A glutamate flanked by proline, leucine and phenylalanine marks one helix of the binding site on this target, a DUF721 domain-containing protein from Saprospirales. The site also takes in a short loop and its adjoining helices. The binder is a 113-residue nanobody. All structures and effects here come from a structural model and are plausible predictions that no experiment has checked.

Target: MRQTNDQTLKEALYAFLNTNEKVKNKLFLAKINDFWQSKMGASITRYTTNVELKKHTLYFTITSAPLRHELSFSKEKIKEMMNEMLGESFVEEVVIR

Starting nanobody: EVQLVESGGGVVQPGGSLRLSCVASRIIVGNRIMAWYRQTPGNQRDWLATILRDGLTNYADSVKGRFTVSRDNAKNTVYLQMNSLRPEDTALYYCRDDIYDYWGQGTLVTVSS

The two are predicted to dock like this:
Amino acid sequence: MRQTNDQTLKEALYAFLNTNEKVKNKLFLAKINDFWQSKMGASITRYTTNVELKKHTLYFTITSAPLRHELSFSKEKIKEMMNEMLGESFVEEVVIR
Amino acid sequence: EVQLVESGGGVVQPGGSLRLSCVASRIIVGNRIMAWYRQTPGNQRDWLATILRDGLTNYADSVKGRFTVSRDNAKNTVYLQMNSLRPEDTALYYCRDDIYDYWGQGTLVTVSS
Repeated sequence: MRQTNDQTLKEALYAFLNTNEKVKNKLFLAKINDFWQSKMGASITRYTTNVELKKHTLYFTITSAPLRHELSFSKEKIKEMMNEMLGESFVEEVVIR
Repeated sequence: EVQLVESGGGVVQPGGSLRLSCVASRIIVGNRIMAWYRQTPGNQRDWLATILRDGLTNYADSVKGRFTVSRDNAKNTVYLQMNSLRPEDTALYYCRDDIYDYWGQGTLVTVSS
């Protein structure tokens, strides 16, 4: 009984952590997308075809090579703006690709 | 702190031209993505034009061919040359540092007979 409860609790804990992390990432990605579309200039957002959040790394896919280069100088500022909006230091790295 | 000050607005007849200026302090416009927007009463601000650090420019379809964004780094100033103005171009025009989200106070352009 105690060994069965320990295994079931361990499985429930793993499922909770996986579900909680997956839910949190979806929520944060939705907030990031809304912020990007509403706060960045239209010339930036019209060339942004994909935004992904993998663990603590935020990826922006930018179809304009000159814009990609230009945004690479602002990666730290983008990270700071996103974390301020999220209310925690969740994003650790920004990748402009 | 950071200030963006637009000027050059006024009253002009349809088909006329105006040049707007945006003088910046506490930032270097040549190191920023600078943009022009306009707003009519009751509406959101509409993006018009952007100038990148390397001088590459982009325009909204509604103004392409009529408006030109440029800058003079020595004067730390961004310009919007507006040609072939139409009554629908009547608006309050704003300069913005797009990434850092600094806005000017705006300059009014009125296009009417």

Numbering is sequential along each chain and follows no antibody scheme. Each mutant carries one substitution in the nanobody and is compared with the template, the best design so far.

## Mutant 1: T50I

T50, in CDR2, rests against target S43 and hydrogen-bonds to it. T50I is predicted to bind worse. The model cannot place the mutant with confidence, so its contacts are unknown, but losing the hydroxyl probably deprives S43 of a partner.

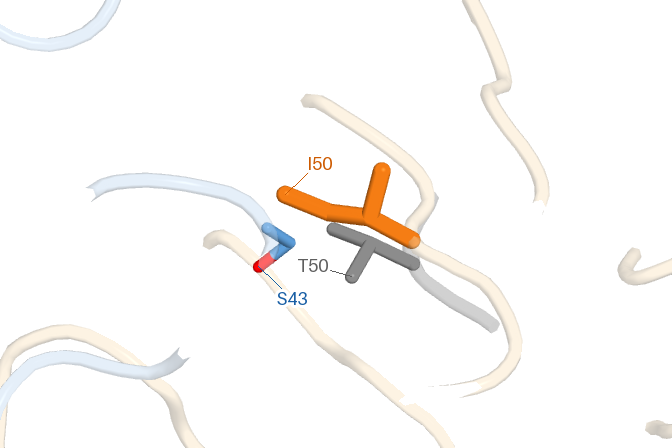
T50I beside target S43, with the old side chain in gray, the new one in orange and the target in blue. In every panel, a dashed line is a polar contact in that particular model; only those that persist from model to model count as bonds in the text.

## Mutant 2: D98Y

D98, in CDR3, only grazes target K39, G41 and I44. Predicted affinity is lower with D98Y. No reliable binding mode emerges; an aromatic ring may be too bulky this close to the target's loop.

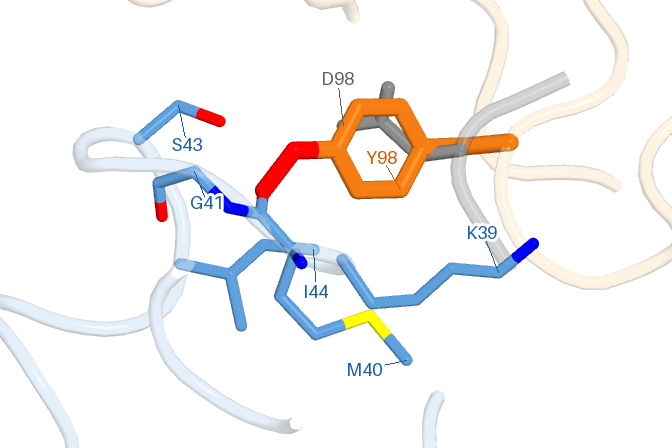
D98Y with target K39, M40, G41, S43 and I44.

## Mutant 3: I33V

I33, in CDR1, lies against target E70. Shortening it to valine is predicted to be neutral. V33 still reaches E70, and nanobody I99 gains contact with target L71 and S74. The extra carbon of isoleucine seems dispensable.

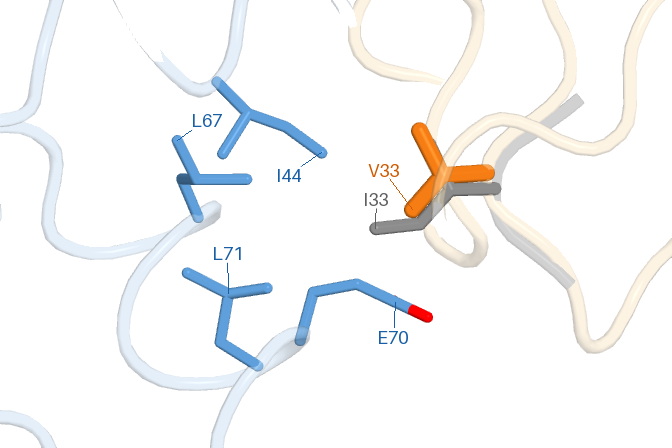
I33V with target I44, L67, E70 and L71.

## Mutant 4: N58D

N58, in CDR2, makes only faint contact with target S43 and Y47. N58D is predicted to boost binding and becomes the template. D58 hydrogen-bonds to Y47. A carboxylate is a stronger acceptor than an amide, and its charge may also suit nearby target R46.

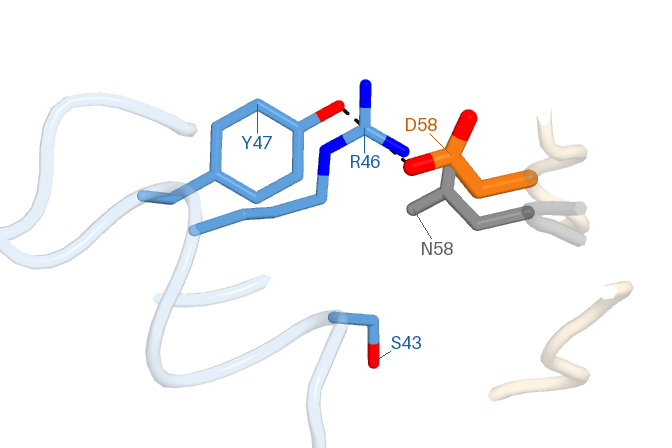
N58D with target S43, R46 and Y47.

## Mutant 5: L56T

L56, in CDR2, leans on target P66. With threonine here, predicted affinity is about the same. T56 also meets the proline ring, so a smaller, partly polar side chain appears sufficient.

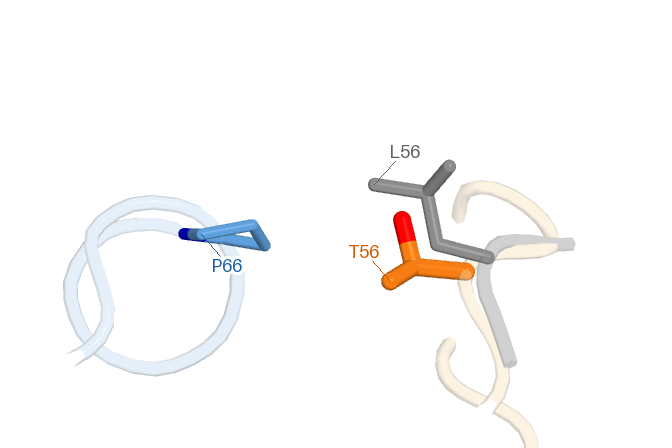
L56T beside target P66.

## Mutant 6: L52F

L52, in CDR2, nestles against target P66 and E70. L52F is predicted to destabilize the complex. F52 contacts L67 and E70 but loses P66, suggesting that a rigid ring fits this helix surface less well than leucine.

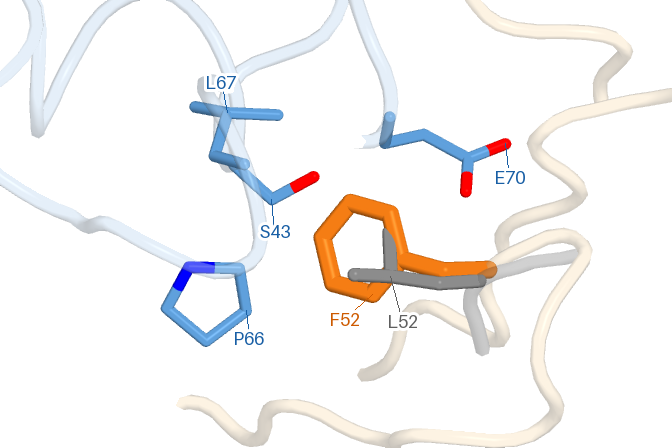
L52F with target S43, P66, L67 and E70.

## Mutant 7: D54S

D54, in CDR2, holds a negative charge close to that of target E70. D54S leaves predicted binding essentially unchanged. S54 forms a backbone hydrogen bond to E70, while nanobody I33 loses contact with that residue. The repulsion may be mild, or its relief offset by the lost packing.

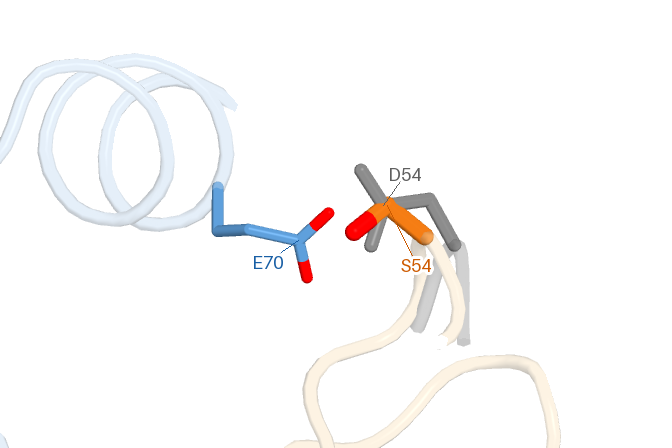
D54S beside target E70.

## Mutant 8: R96W

R96, in CDR3, hydrogen-bonds to the backbone of target K39. R96W is predicted to bind far worse. The mutant's placement is uncertain, but a broad, stiff indole probably cannot present a donor where the flexible arginine does.

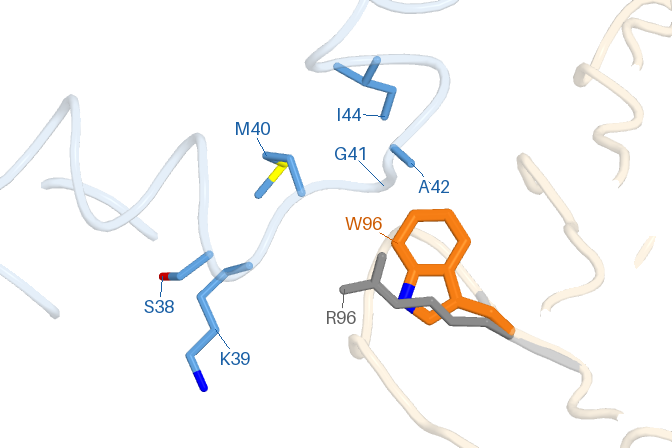
R96W, laid onto the earlier design's pose, with target S38, K39, M40, G41, A42 and I44.

## Mutant 9: D58I

D58 hydrogen-bonds to target Y47. Replacing it with isoleucine is predicted to be strongly deleterious. The model settles on no trustworthy arrangement. Asparagine and aspartate both fare better here, which suggests that the surface around Y47 calls for a polar partner.

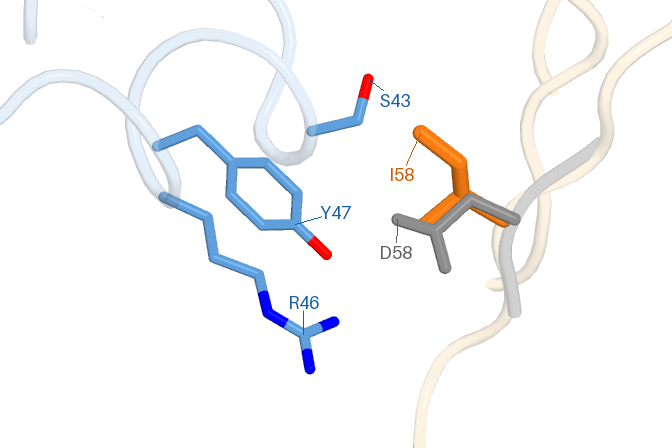
D58I with target S43, R46 and Y47.

## Mutant 10: R96T

R96, with its bond to the target's K39 backbone, now becomes threonine. Predicted affinity is much lower. No dependable pose results, and threonine is probably too short to reach that backbone.

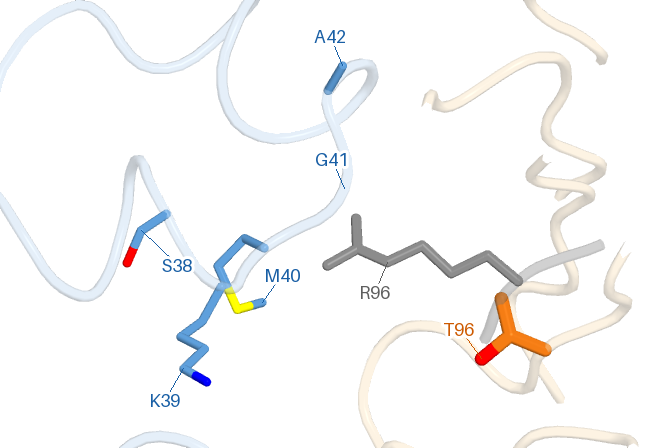
R96T with target S38, K39, M40, G41 and A42.

## Mutant 11: R96K

Lysine next replaces the arginine that bonds to the target's K39 backbone. R96K is predicted to bind about as well as the template. K96 preserves the bond. Nanobody D98 gains a hydrogen bond to target S43 and D101 meets target K39, while I99 slips off target I44. Position 96 appears to need a long, flexible, positively charged donor.

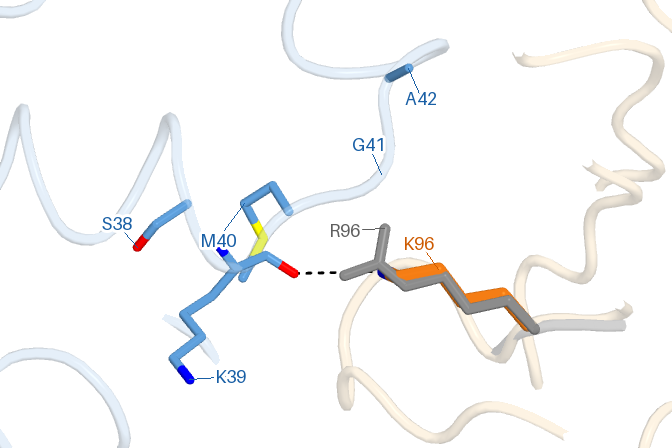
R96K with target S38, K39, M40, G41 and A42.

## Mutant 12: I33S

In the current template, I33 touches target I44 as well as E70. I33S is predicted to have little effect. S33 keeps only E70, and nanobody D98 and I99 lose their packing on target G41 and I44, respectively. A hydrophobic side chain at 33 is apparently optional.

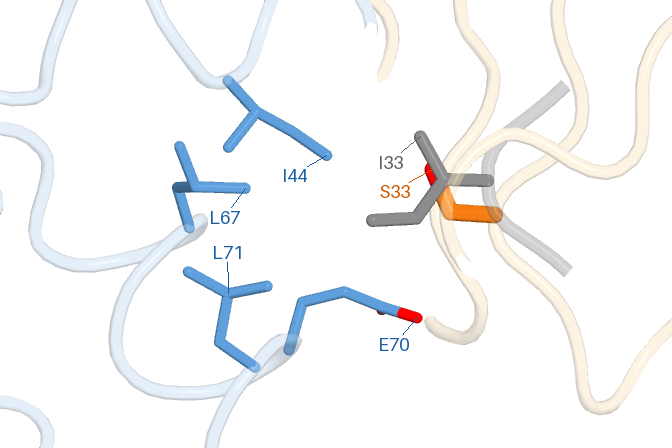
I33S with target I44, L67, E70 and L71.

## Mutant 13: I33N

The same isoleucine, lying against target I44 and E70, becomes asparagine. This substitution is predicted to diminish binding sharply. N33 still contacts E70, but nanobody R53 loses its backbone hydrogen bond to that glutamate. Since serine is tolerated, polarity alone is an unlikely cause; the amide's shape may disturb the neighboring CDR2.

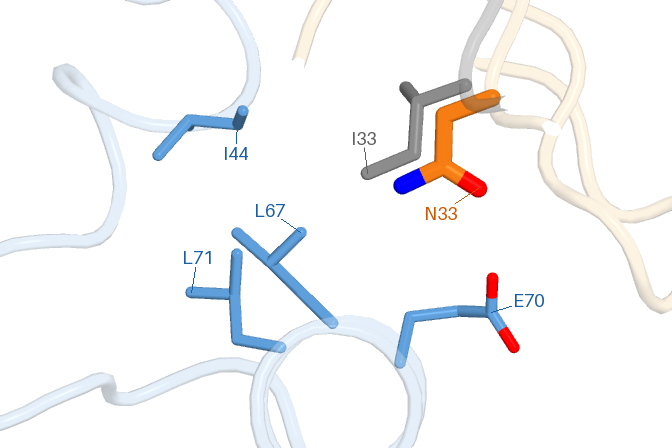
I33N with target I44, L67, E70 and L71.

## Mutant 14: L56M

Methionine takes the place of L56, which rests on target P66. The substitution is predicted to be neutral. M56 keeps the proline contact, as threonine does, so exact shape seems to matter little here.

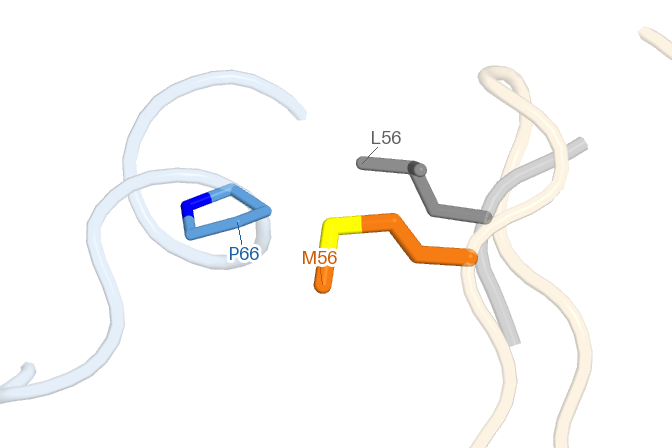
L56M beside target P66.

## Mutant 15: Y100E

Y100, in CDR3, lies against target K77. Y100E is predicted to bind worse, even though E100 forms a salt bridge with K77. Ion pairs compete with water, and this one may not repay the loss of an aromatic ring against the lysine.

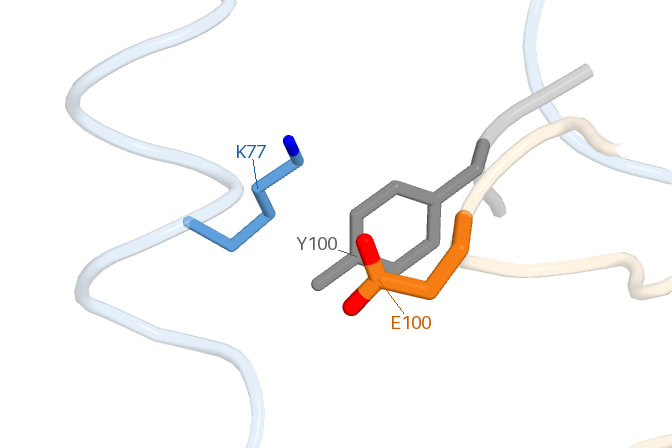
Y100E beside target K77.

## Mutant 16: D98E

In this template, D98 sits against target G41, and their backbones share a hydrogen bond. D98E is predicted to stabilize the complex greatly and becomes the template. E98 keeps those contacts and adds hydrogen bonds to the backbone and side chain of target S43. Nanobody D58 now packs against target Y47, while I99 leaves target I44. The extra methylene probably brings the carboxylate to the start of the helix, where free backbone NH groups favor a negative charge, which tyrosine cannot supply.

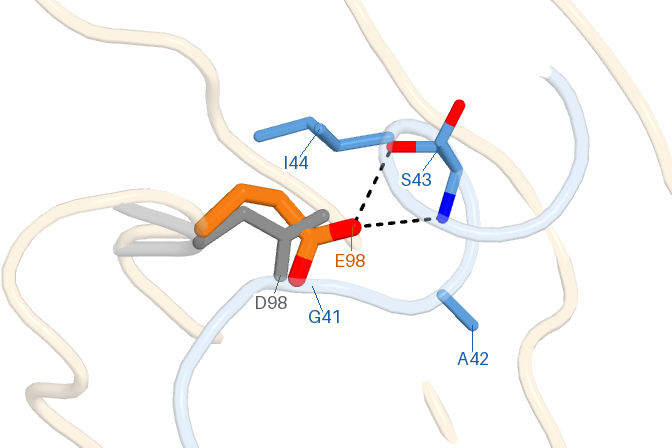
D98E with target G41, A42, S43 and I44.

## Mutant 17: I33R

I33, now packed against target E70 alone, becomes arginine. Predicted affinity is far lower. Despite the opposite charges, no convincing complex emerges. Arginine may be too long for a space bordered by target I44, L67 and L71.

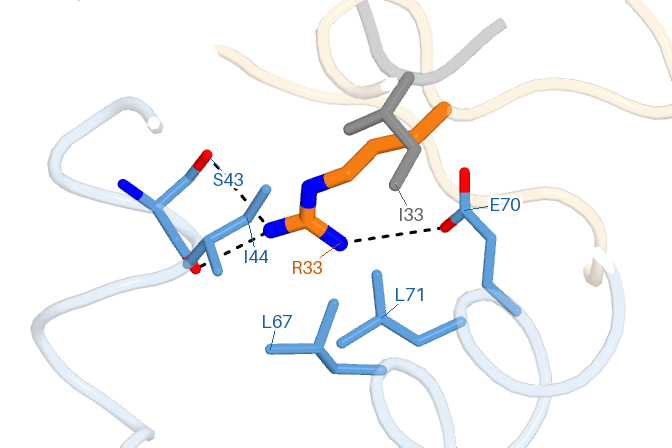
I33R with target S43, I44, L67, E70 and L71.

## Mutant 18: I99L

I99, in CDR3, only brushes target K39, M40, I44, L71, S74, K77 and M81. I99L is predicted to be beneficial and is carried forward. L99 packs against M40 and I44, and nanobody D54 no longer sits close to target E70. Leucine branches farther from the backbone, which may let it reach this hydrophobic patch more fully.

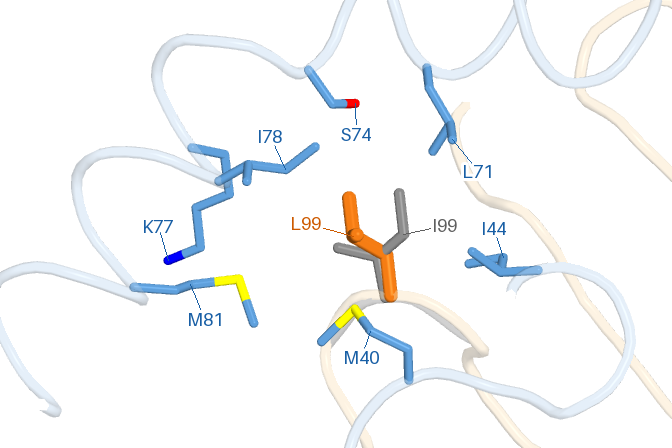
I99L with target M40, I44, L71, S74, K77, I78 and M81.

## What the target wants

The best design combines N58D, D98E and I99L. It has a confidently modelled interface and is predicted to bind far better than the starting nanobody.

Final nanobody: EVQLVESGGGVVQPGGSLRLSCVASRIIVGNRIMAWYRQTPGNQRDWLATILRDGLTDYADSVKGRFTVSRDNAKNTVYLQMNSLRPEDTALYYCRDELYDYWGQGTLVTVSS

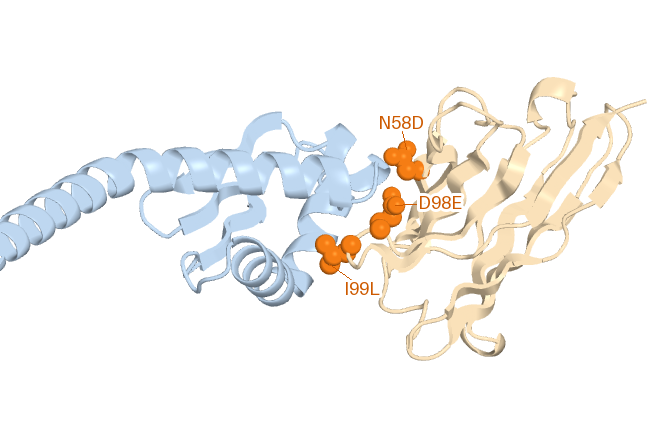
The final complex, with the target in pale blue, the nanobody in pale orange and side chains that differ from the start as orange spheres.

Along the target's K39 to Y47 stretch, the predictions favor well-placed polar groups. They call for arginine or lysine at nanobody position 96 to bond to the K39 backbone, and glutamate at 98, which in the final model bonds to G41, A42 and S43. They also favor threonine at 50 for S43, and aspartate at 58, which ends up with both a hydrogen bond to Y47 and a salt bridge to R46. The untested framework residues Y37 and W47 also pack against target A42.

For packing, the predictions favor leucine at 99 against target M40 and I44, leucine at 52 against P66, L67 and E70, and tyrosine at 100 against K77. Nanobody R53, also untested, holds E70 through a backbone hydrogen bond and a salt bridge. Positions 54 and 56 tolerate the substitutions tried, and 33 accepts isoleucine, valine or serine.

The predictions disfavor aromatic rings at 52, 96 and 98, isoleucine at 50 or 58, a short side chain at 96, and asparagine at 33. Matching charges is not enough either: both arginine at 33 and glutamate at 100 lower predicted affinity, although each faces an oppositely charged target residue.